An arginine at the start of a helix, just past a glycine-rich loop, marks the binding site on the target, an acylphosphatase from Chloroflexota. The binder is a helical minibinder of 90 residues. Nothing here is measured: all structures and outcomes are predictions.

Target sequence: MKTVELTVRGRVQGVGFRIFVAMTADRLKISGWVKNLPDGSVQIRATAPRLVIDELITAIGVGPRGSRVEQVETRKQKTPGNLPGGFEIRQGFAIAEFRDGGDG

Starting binder sequence: SAAERRARRRRLLQIMRKLQREMEGLASALARRDSAEDKRDGHEVRVLIRDLQALMRRARGDRDLEDVYVKLDVIQDRAQELFEAYRARQ

Predicted complex (target, then binder):
């Protein structure tokens, strides 16, 4: 199992991108989340086997109709001891006060 | 395949139902406040709930799901903005 944080830049907000990512992640059995960042990018946390993460990254590069993915930045992350059950769409910074488990 | 389409539809409806529950909570929270801004925002959240419910009816058919994704993304962004305003006012 590997955990990555992906930052996706381009025309990726307001085009159904988060829903696309969530549906893809559910089909691929990826644990994690997706959210919009204030700078116009989309941030994704994904925990899965390496080949499954590679599959997600490939799908993200295509994206839904109406999107234009210009950059995907990947950073390795420590795999959490307690994996979240499934994949969720998170609200922005202000909504996630209880869901983030404090300071993250 | 037909099975994959059903599974995608089921998951999409699950996402929308979760969002509806969150928006209903926000509408209830706004209804407990008295300011003109909170009352206007509460009304807008209820309109968004009706829009979401209409979108869920569309999603049950064999329709272009990417249009549903776009509209859902827009509803979610607006709901997020209203939540931020709610939090900022206390």
């Amino acid at each position: 199992m590997k955990t990555v944080e992906l930052t996706v830049r381009g025309r990726v907000q307001g085009v159904g991108f988060r829903i696309f990512v969530a549906m893809t992640a559910d089909r691929l059995k990826i644990s994690g989340w997706v959210k919009n960042l204030p700078d116009g990018s989309v941030q994704i946390r994904a925990t899965a086997p390496r080949l499954v993460i590679d599959e997600l990254i490939t799908a993200i590069g295509v994206g839904p109709r109406g999107s234009r993915v210009e950059q995907v930045e990947t950073r390795k992350q420590k795999t959490p001891g307690n994996l979240p059950g499934g994949f969720e769409i998170r609200q922005g910074f202000a909504i996630a006060e209880f869901r983030d488990g404090g300071d993250g | 395949s037909a099975a994959e389409r059903r599974a995608r539809r089921r998951r999409l409806l699950q996402i929308m139902r979760k969002l509806q529950r969150e928006m209903e909570g926000l509408a209830s929270a706004l209804a407990r406040r008295d300011s003109a801004e909170d009352k206007r925002d509460g009304h807008e959240v209820r309109v968004l709930i009706r829009d979401l419910q209409a979108l869920m009816r569309r999603a049950r058919g064999d329709r272009d799901l990417e249009d549903v994704y776009v509209k859902l993304d827009v509803i979610q962004d607006r709901a997020q903005e209203l939540f931020e305003a709610y939090r900022a006012r206390q």

At the outset, D73 in binder helix 3 hydrogen bonds to the backbone of target G14, V15 and G16, and both D73 and binder D77 form salt bridges with the arginine, target R18. Binder Y69 rests on target I19, F20 and M23, while helix 1 meets target M23 and D26. Each round applies swaps to the current lead, initially this starting binder.

In round 1, the V74R+Q80N variant is predicted to bind the target better and becomes the current lead. In helix 3, V74 only grazes target G14, whereas the longer arginine hydrogen bonds to its backbone. N80 keeps the glutamine's hydrogen bond to the backbone of target G92 but gives up packing against target Q91. The added hydrogen bond may explain the gain, although neither swap is tested alone.

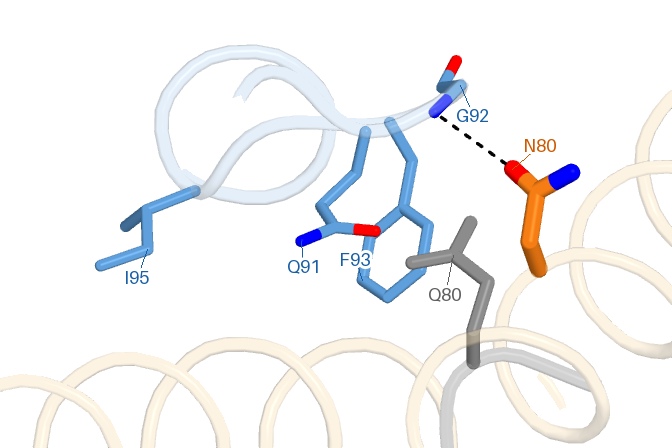
Q80N beside target Q91, G92 and F93, with the old side chain in gray, the new one in orange and target residues in blue. Throughout, dashed lines are the polar contacts of just the one model drawn; the text follows the consensus of the predictions, so the two can differ.

Per the model, E22Y+A79W in round 2 probably impairs recognition of the target, and it is dropped. In helix 1, Y22 contacts target R99 instead of F93 and I95. In helix 3, A79 sits against target F93, whereas tryptophan only brushes target A94, which binder F83 now also contacts. The larger rings may not fit around target F93.

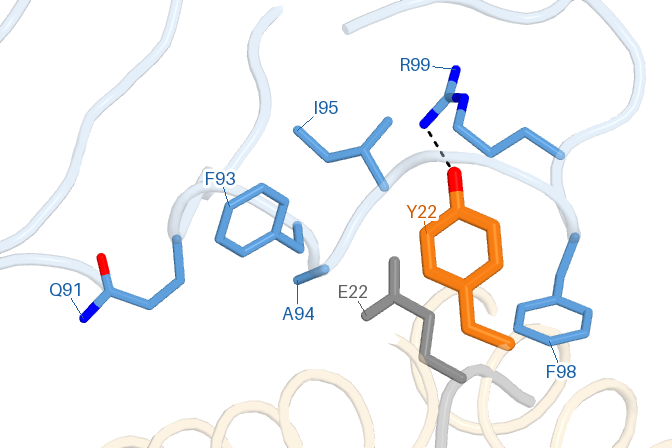
E22Y with target F93, I95 and R99.

The E22P+D67R variant of round 3 is expected to keep roughly the affinity of the current lead, which stays in place. Proline retains the contact with target I95, but both it and binder A79 lose target F93. Position 67 in helix 3 has no lasting target contact with either charge, which may be why the reversal is tolerated.

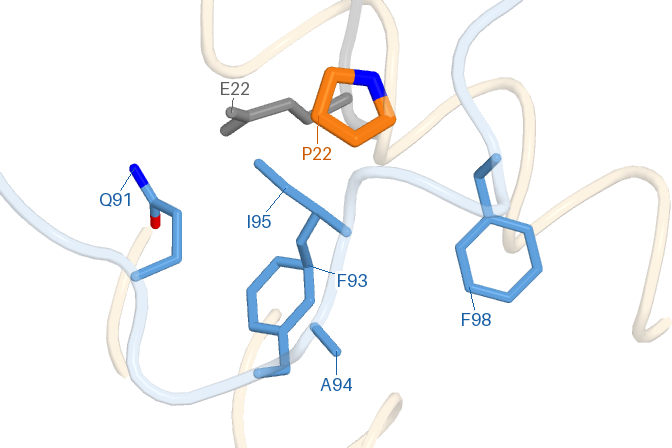
E22P with target F93 and I95.

In round 4, L26F+D64N+A79E is a predicted affinity-reducing change and is not kept. F26 in helix 1 meets target F98 as leucine does. The neutral N64 in the binder's loop loses the salt bridge to target R65, and E79 leaves target F93 for a marginal contact with Q91. Binder I15, E22 and E66 also lose packing. A carboxylate may be poorly suited to the aromatic surface of target F93.

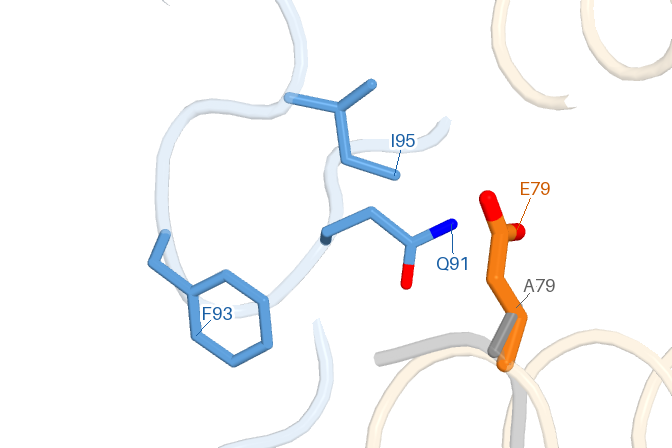
A79E with target Q91, F93 and I95.

The D73T+R74I+Q76F variant of round 5 is predicted to bind far worse and is discarded. These helix 3 swaps remove the carboxylate that links the target's glycine-rich loop and R18, the arginine that bonds to target G14, and a glutamine lying lightly against target R18, I19, I89 and Q91. The variant cannot be placed reliably, so a loss of polar anchoring is inferred from the old contacts alone.

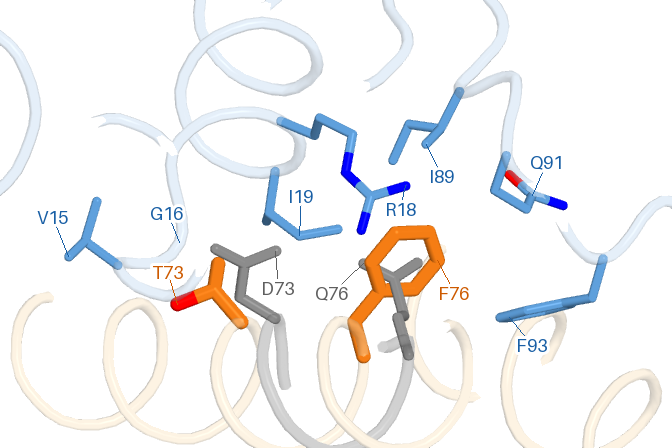
D73T+Q76F with target V15, G16, R18 and I89.

In round 6, the model suggests that R32K+F83Y probably leaves recognition intact, and the current lead stands. Lysine in helix 1 loses only faint contacts with target G101 and D103. In helix 3, F83 lies against target G92, F93 and F98, of which tyrosine keeps only F98, and binder A79 also loses target F93. The contacts do not explain why these losses are tolerated.

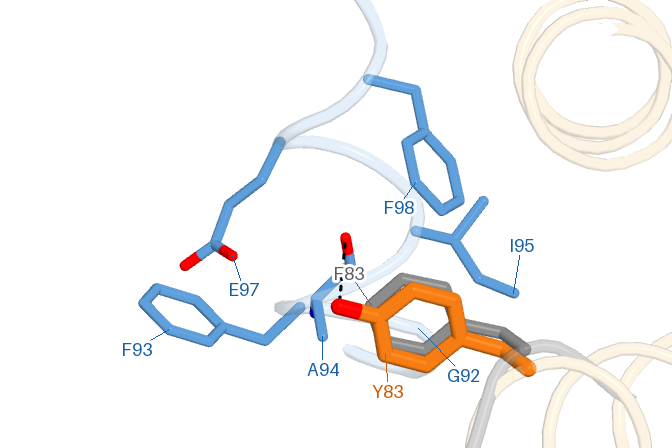
F83Y with target G92, F93 and F98.

The I15A+Q76S variant of round 7 is expected to lose much affinity and is set aside. Alanine in helix 1 no longer reaches target I89, and binder R11 and L12 come away from target M23, with R11 also losing its bond to the backbone of target F87. S76 gains a hydrogen bond to target Q91 and binder F83 picks up target A94, apparently too little to offset a loosened helix 1.

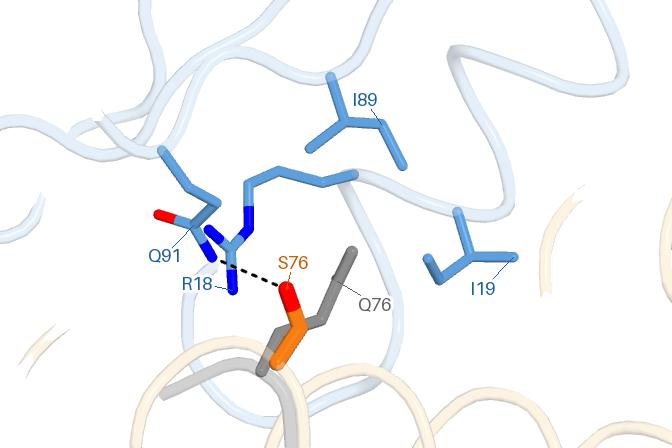
Q76S with target R18, I19, I89 and Q91.

In round 8, E66I+Y69W is computed to be a strongly affinity-reducing change and is rejected. In the current lead's helix 3, E66 touches target P64 and holds target R65 through a salt bridge and a backbone hydrogen bond, while Y69 covers target I19, F20 and M23. Isoleucine cannot make those polar bonds and tryptophan may crowd the patch, but no dependable complex emerges to test either idea.

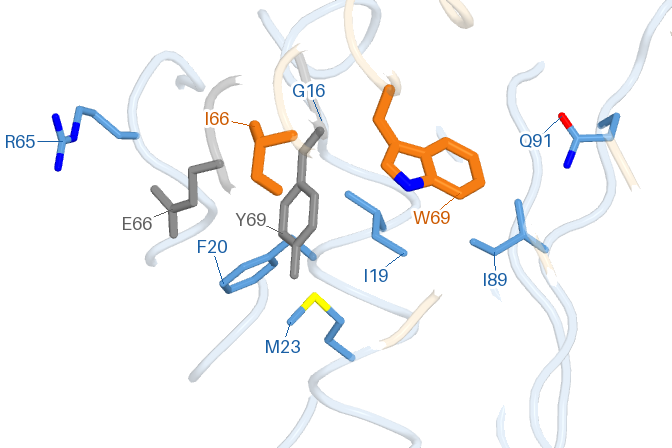
E66I+Y69W with target I19, F20, M23 and R65.

The R8L+S28L variant of round 9 is predicted to bind worse and is not carried forward. In helix 1, position 8 contacts target M23 as either residue, and position 28 has no steady partner. Binder I15 loses target I89 and binder E66 loses target P64, indirect changes that the swapped side chains do not readily explain.

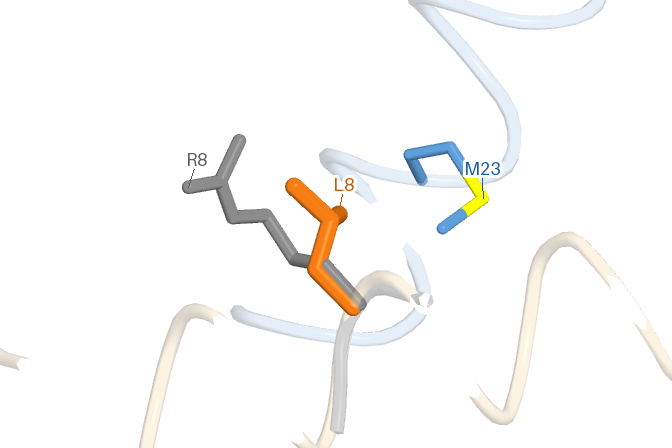
R8L with target M23.

Per the model, S28H+D73P+Q76Y in round 10 probably impairs recognition severely, leaving the current lead unchanged. S28 and Q76 make little or no contact beforehand, and the variant's placement is uncertain. Proline removes the D73 carboxylate from the target's glycine-rich loop and may also distort helix 3, since it lacks a backbone NH.

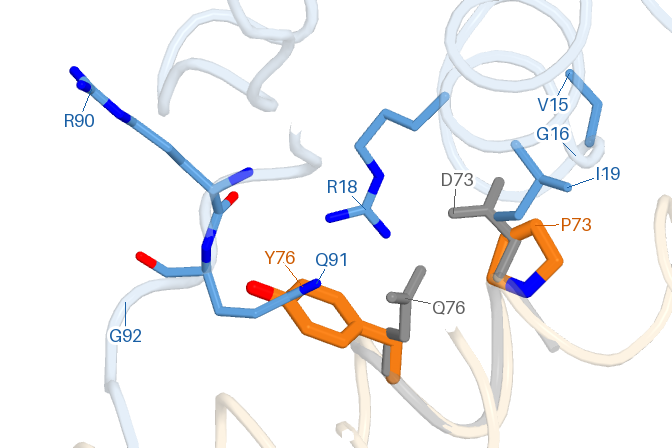
D73P+Q76Y laid onto the earlier design's pose, with target V15, G16, R18 and Q91.

In round 11, the R8P+G25L+D73S variant is expected to suffer a large loss of affinity and is dropped. In helix 1, P8 slips to the edge of target M23, while L25 adds packing against target I95 and F98. Binder E66 loses target P64. S73 keeps the backbone hydrogen bond to target R18 but loses the salt bridge and the bonds to target G14, V15 and G16, suggesting that a hydroxyl cannot stand in for the carboxylate.

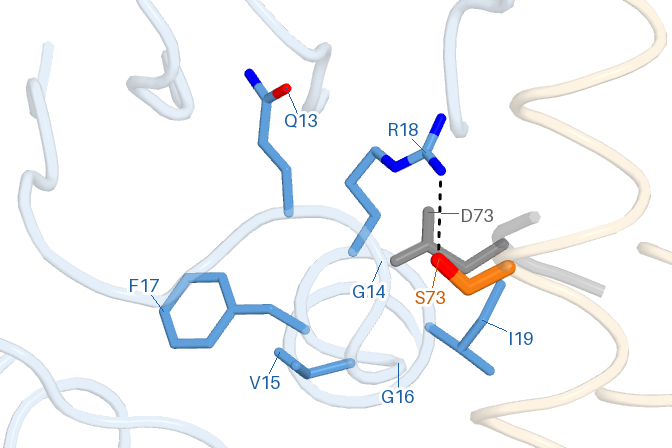
D73S with target G14, V15, G16 and R18.

L26I+S28I+A29Y in round 12 is modelled as an affinity-reducing change and is not adopted. Along helix 1, I26 adds target F93 to its contact with F98, Y29 meets target F98 as alanine does, and I28 finds no partner. These contacts do not account for the decline.

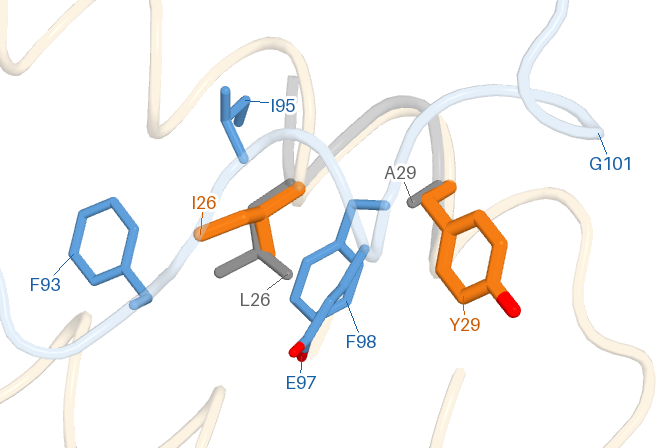
L26I+A29Y with target F93 and F98.

The L12F+K18A variant of round 13 is predicted to bind far worse and is discarded. In helix 1, F12 reaches target I19 as well as M23, and position 18 has no stable contact before or after. However, binder R74 loses its bond to target G14 and binder A79 leaves target F93. The larger ring may shift the binder at the expense of helix 3.

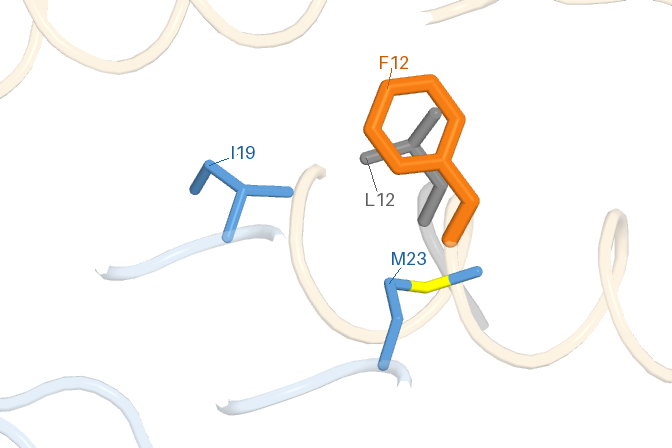
L12F with target I19 and M23.

In round 14, the model indicates that R11I+D73I probably impairs recognition greatly, so the current lead is retained. R11 in helix 1 lies along target M23, pairs with target D26 and bonds to the backbone of target F87. Isoleucine can reproduce neither its polar contacts nor those of D73, which may be why no reliable binding arrangement is found.

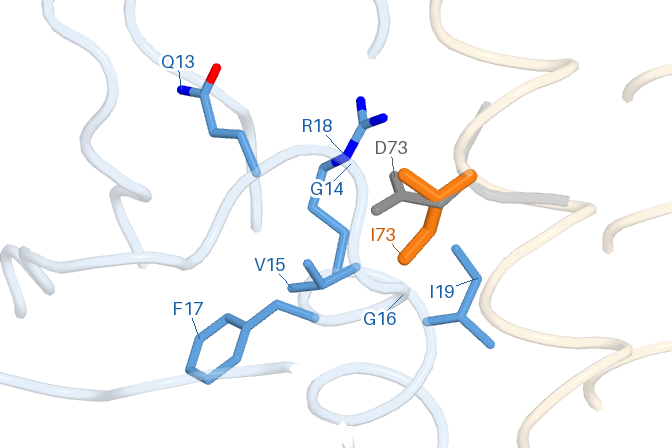
D73I laid onto the earlier design's pose, with target G14, V15, G16 and R18.

The L12F+R32M+D73P variant of round 15 is expected to lose affinity sharply and is rejected. It alters the leucine against target M23, a peripheral arginine and the aspartate at the glycine-rich loop, and its new contacts cannot be assigned with confidence. Both L12F and D73P appear in earlier large declines, so either could contribute.

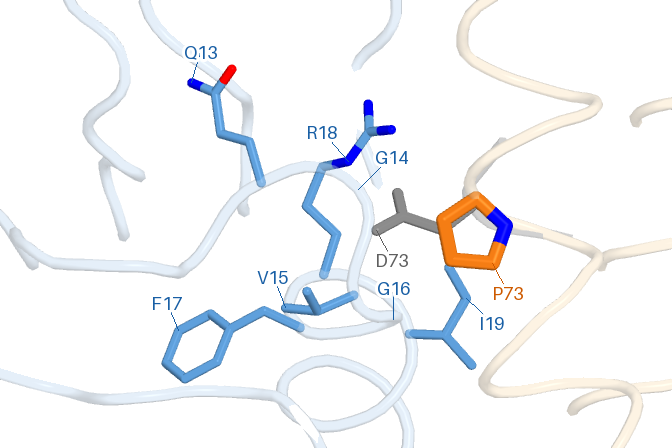
D73P superimposed on the earlier design's pose, with target G14, V15, G16 and R18.

In round 16, A29Y+E66M+D73L is a strongly affinity-reducing change in the prediction and is not kept. The original residues engage target F98, R65 and the glycine-rich loop, respectively, and the variant has no trustworthy placement. Leucine resembles aspartate in shape, which suggests that position 73 depends on charge and hydrogen bonding, though losing the E66 salt bridge may also matter.

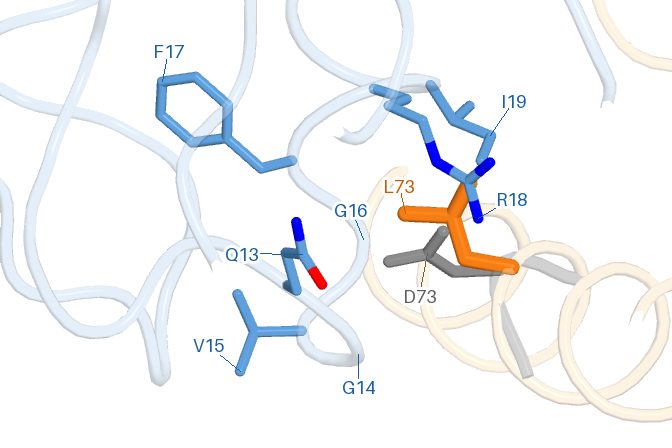
D73L laid onto the earlier design's pose, with target G14, V15, G16 and R18.

The R9I+F83H variant of round 17 is predicted to bind better and becomes the current lead. Position 9 in helix 1 has no steady target contact in either form. H83 keeps a ring against target F93 and, while losing target F98, adds a hydrogen bond to the backbone of target G92. A small polar ring plausibly suits this mix of aromatic surface and exposed backbone, although R9I may contribute.

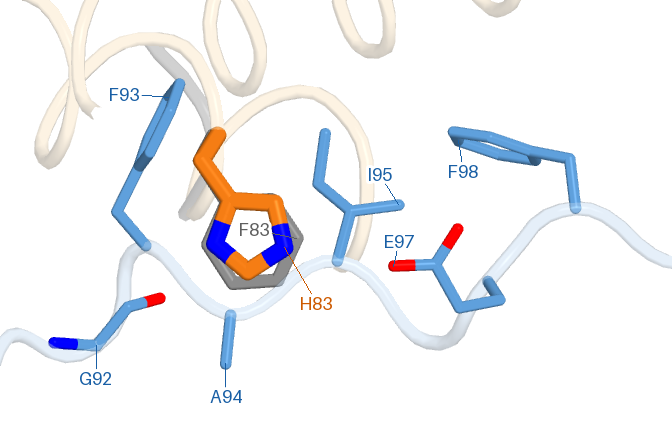
F83H with target G92, F93 and F98.

Per the model, R11E+L72F+H83E in round 18 probably impairs recognition severely, and it is set aside. E11 still touches target M23 but loses the salt bridge to target D26, whose charge it now shares. E83 loses target G92 and F93 and only skims Q91. F72 in helix 3 stays on target I19, and binder L12, I15 and Q76 gain packing, but binder D64 and E66 lose bonds to target R65. The added packing apparently cannot replace the polar contacts.

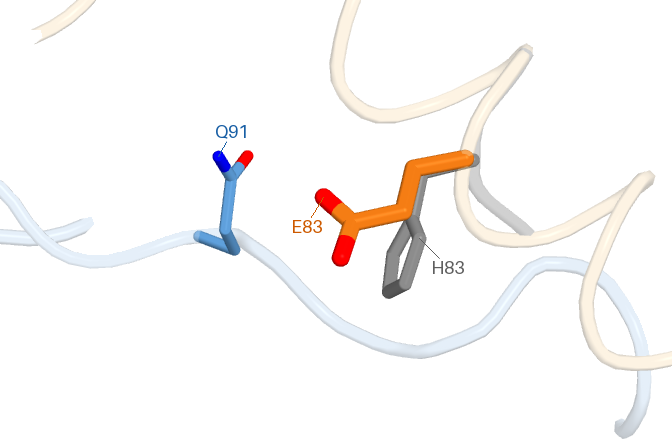
H83E near target Q91, with the old binder laid onto the new pose.

In round 19, the R8E+Y69M+L72A variant is expected to gain affinity and becomes the current lead. E8 retains target M23, the flexible M69 covers target I19, F20 and M23 as tyrosine does, and A72 largely withdraws from target I19. Binder I15 now meets target I19 and A22, and binder R11 reaches target R27. Slimmer side chains on helix 3 may let helix 1 settle closer, outweighing the loss of the salt bridge from D64 to target R65 and of some packing on target P64 and G14.

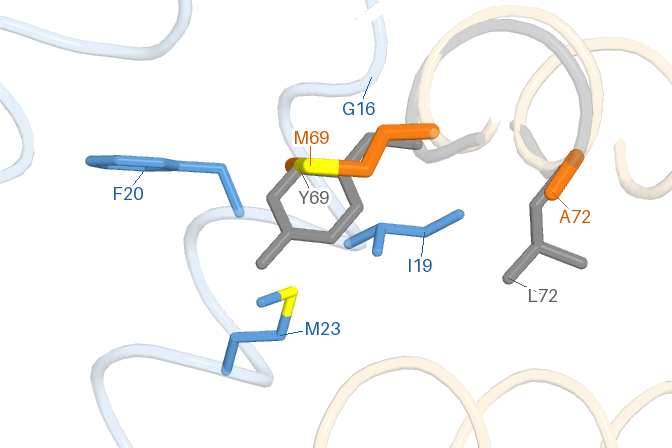
Y69M+L72A with target I19, F20 and M23.

This design is the best overall. It carries R8E+R9I+Y69M+L72A+V74R+Q80N+F83H, has a confidently modelled interface and is predicted to bind far better than the start.

Final binder sequence: SAAERRAEIRRLLQIMRKLQREMEGLASALARRDSAEDKRDGHEVRVLIRDLQALMRRARGDRDLEDVMVKADRIQDRANELHEAYRARQ

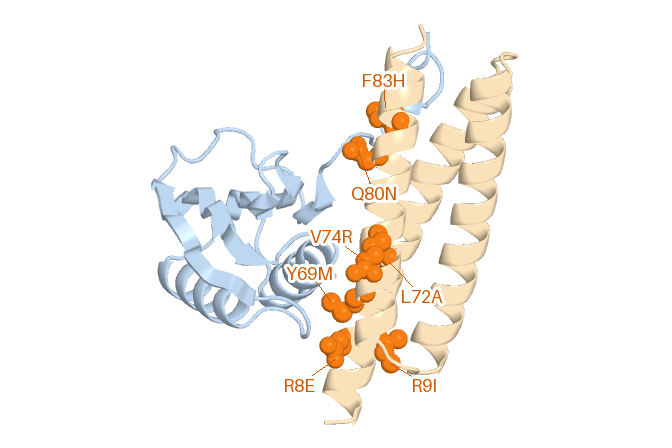
The final complex, with the target in pale blue, the binder in pale orange and side chains that differ from the start as orange spheres.

The predictions favor, above all, an aspartate at binder position 73, bonded to the backbone of target G14, V15 and G16 and paired with target R18. Every variant lacking it fares far worse, although each also carries other swaps. The preferred design surrounds it with polar side chains: R74 for the backbone of target G14, D77 for target R18 and N36, E66 for target R65, and N80 and H83 for the backbone of target G92. On helix 1, R11 supplies a positive charge opposite target D26.

Over target I19, F20 and M23, the predictions favor medium-sized hydrophobic side chains, namely binder L12, I15 and M69, alongside a small A72. Binder A79 and L26 provide compact nonpolar partners for target F93 and F98. Judging from swaps made in combination, the changes to avoid are larger aromatic rings at binder positions 12, 29, 69, 72, 76 and 79, acidic residues at 11, 79 and 83, a shortened side chain at 15, and hydrophobic replacements for the charges at 11, 66 and 73.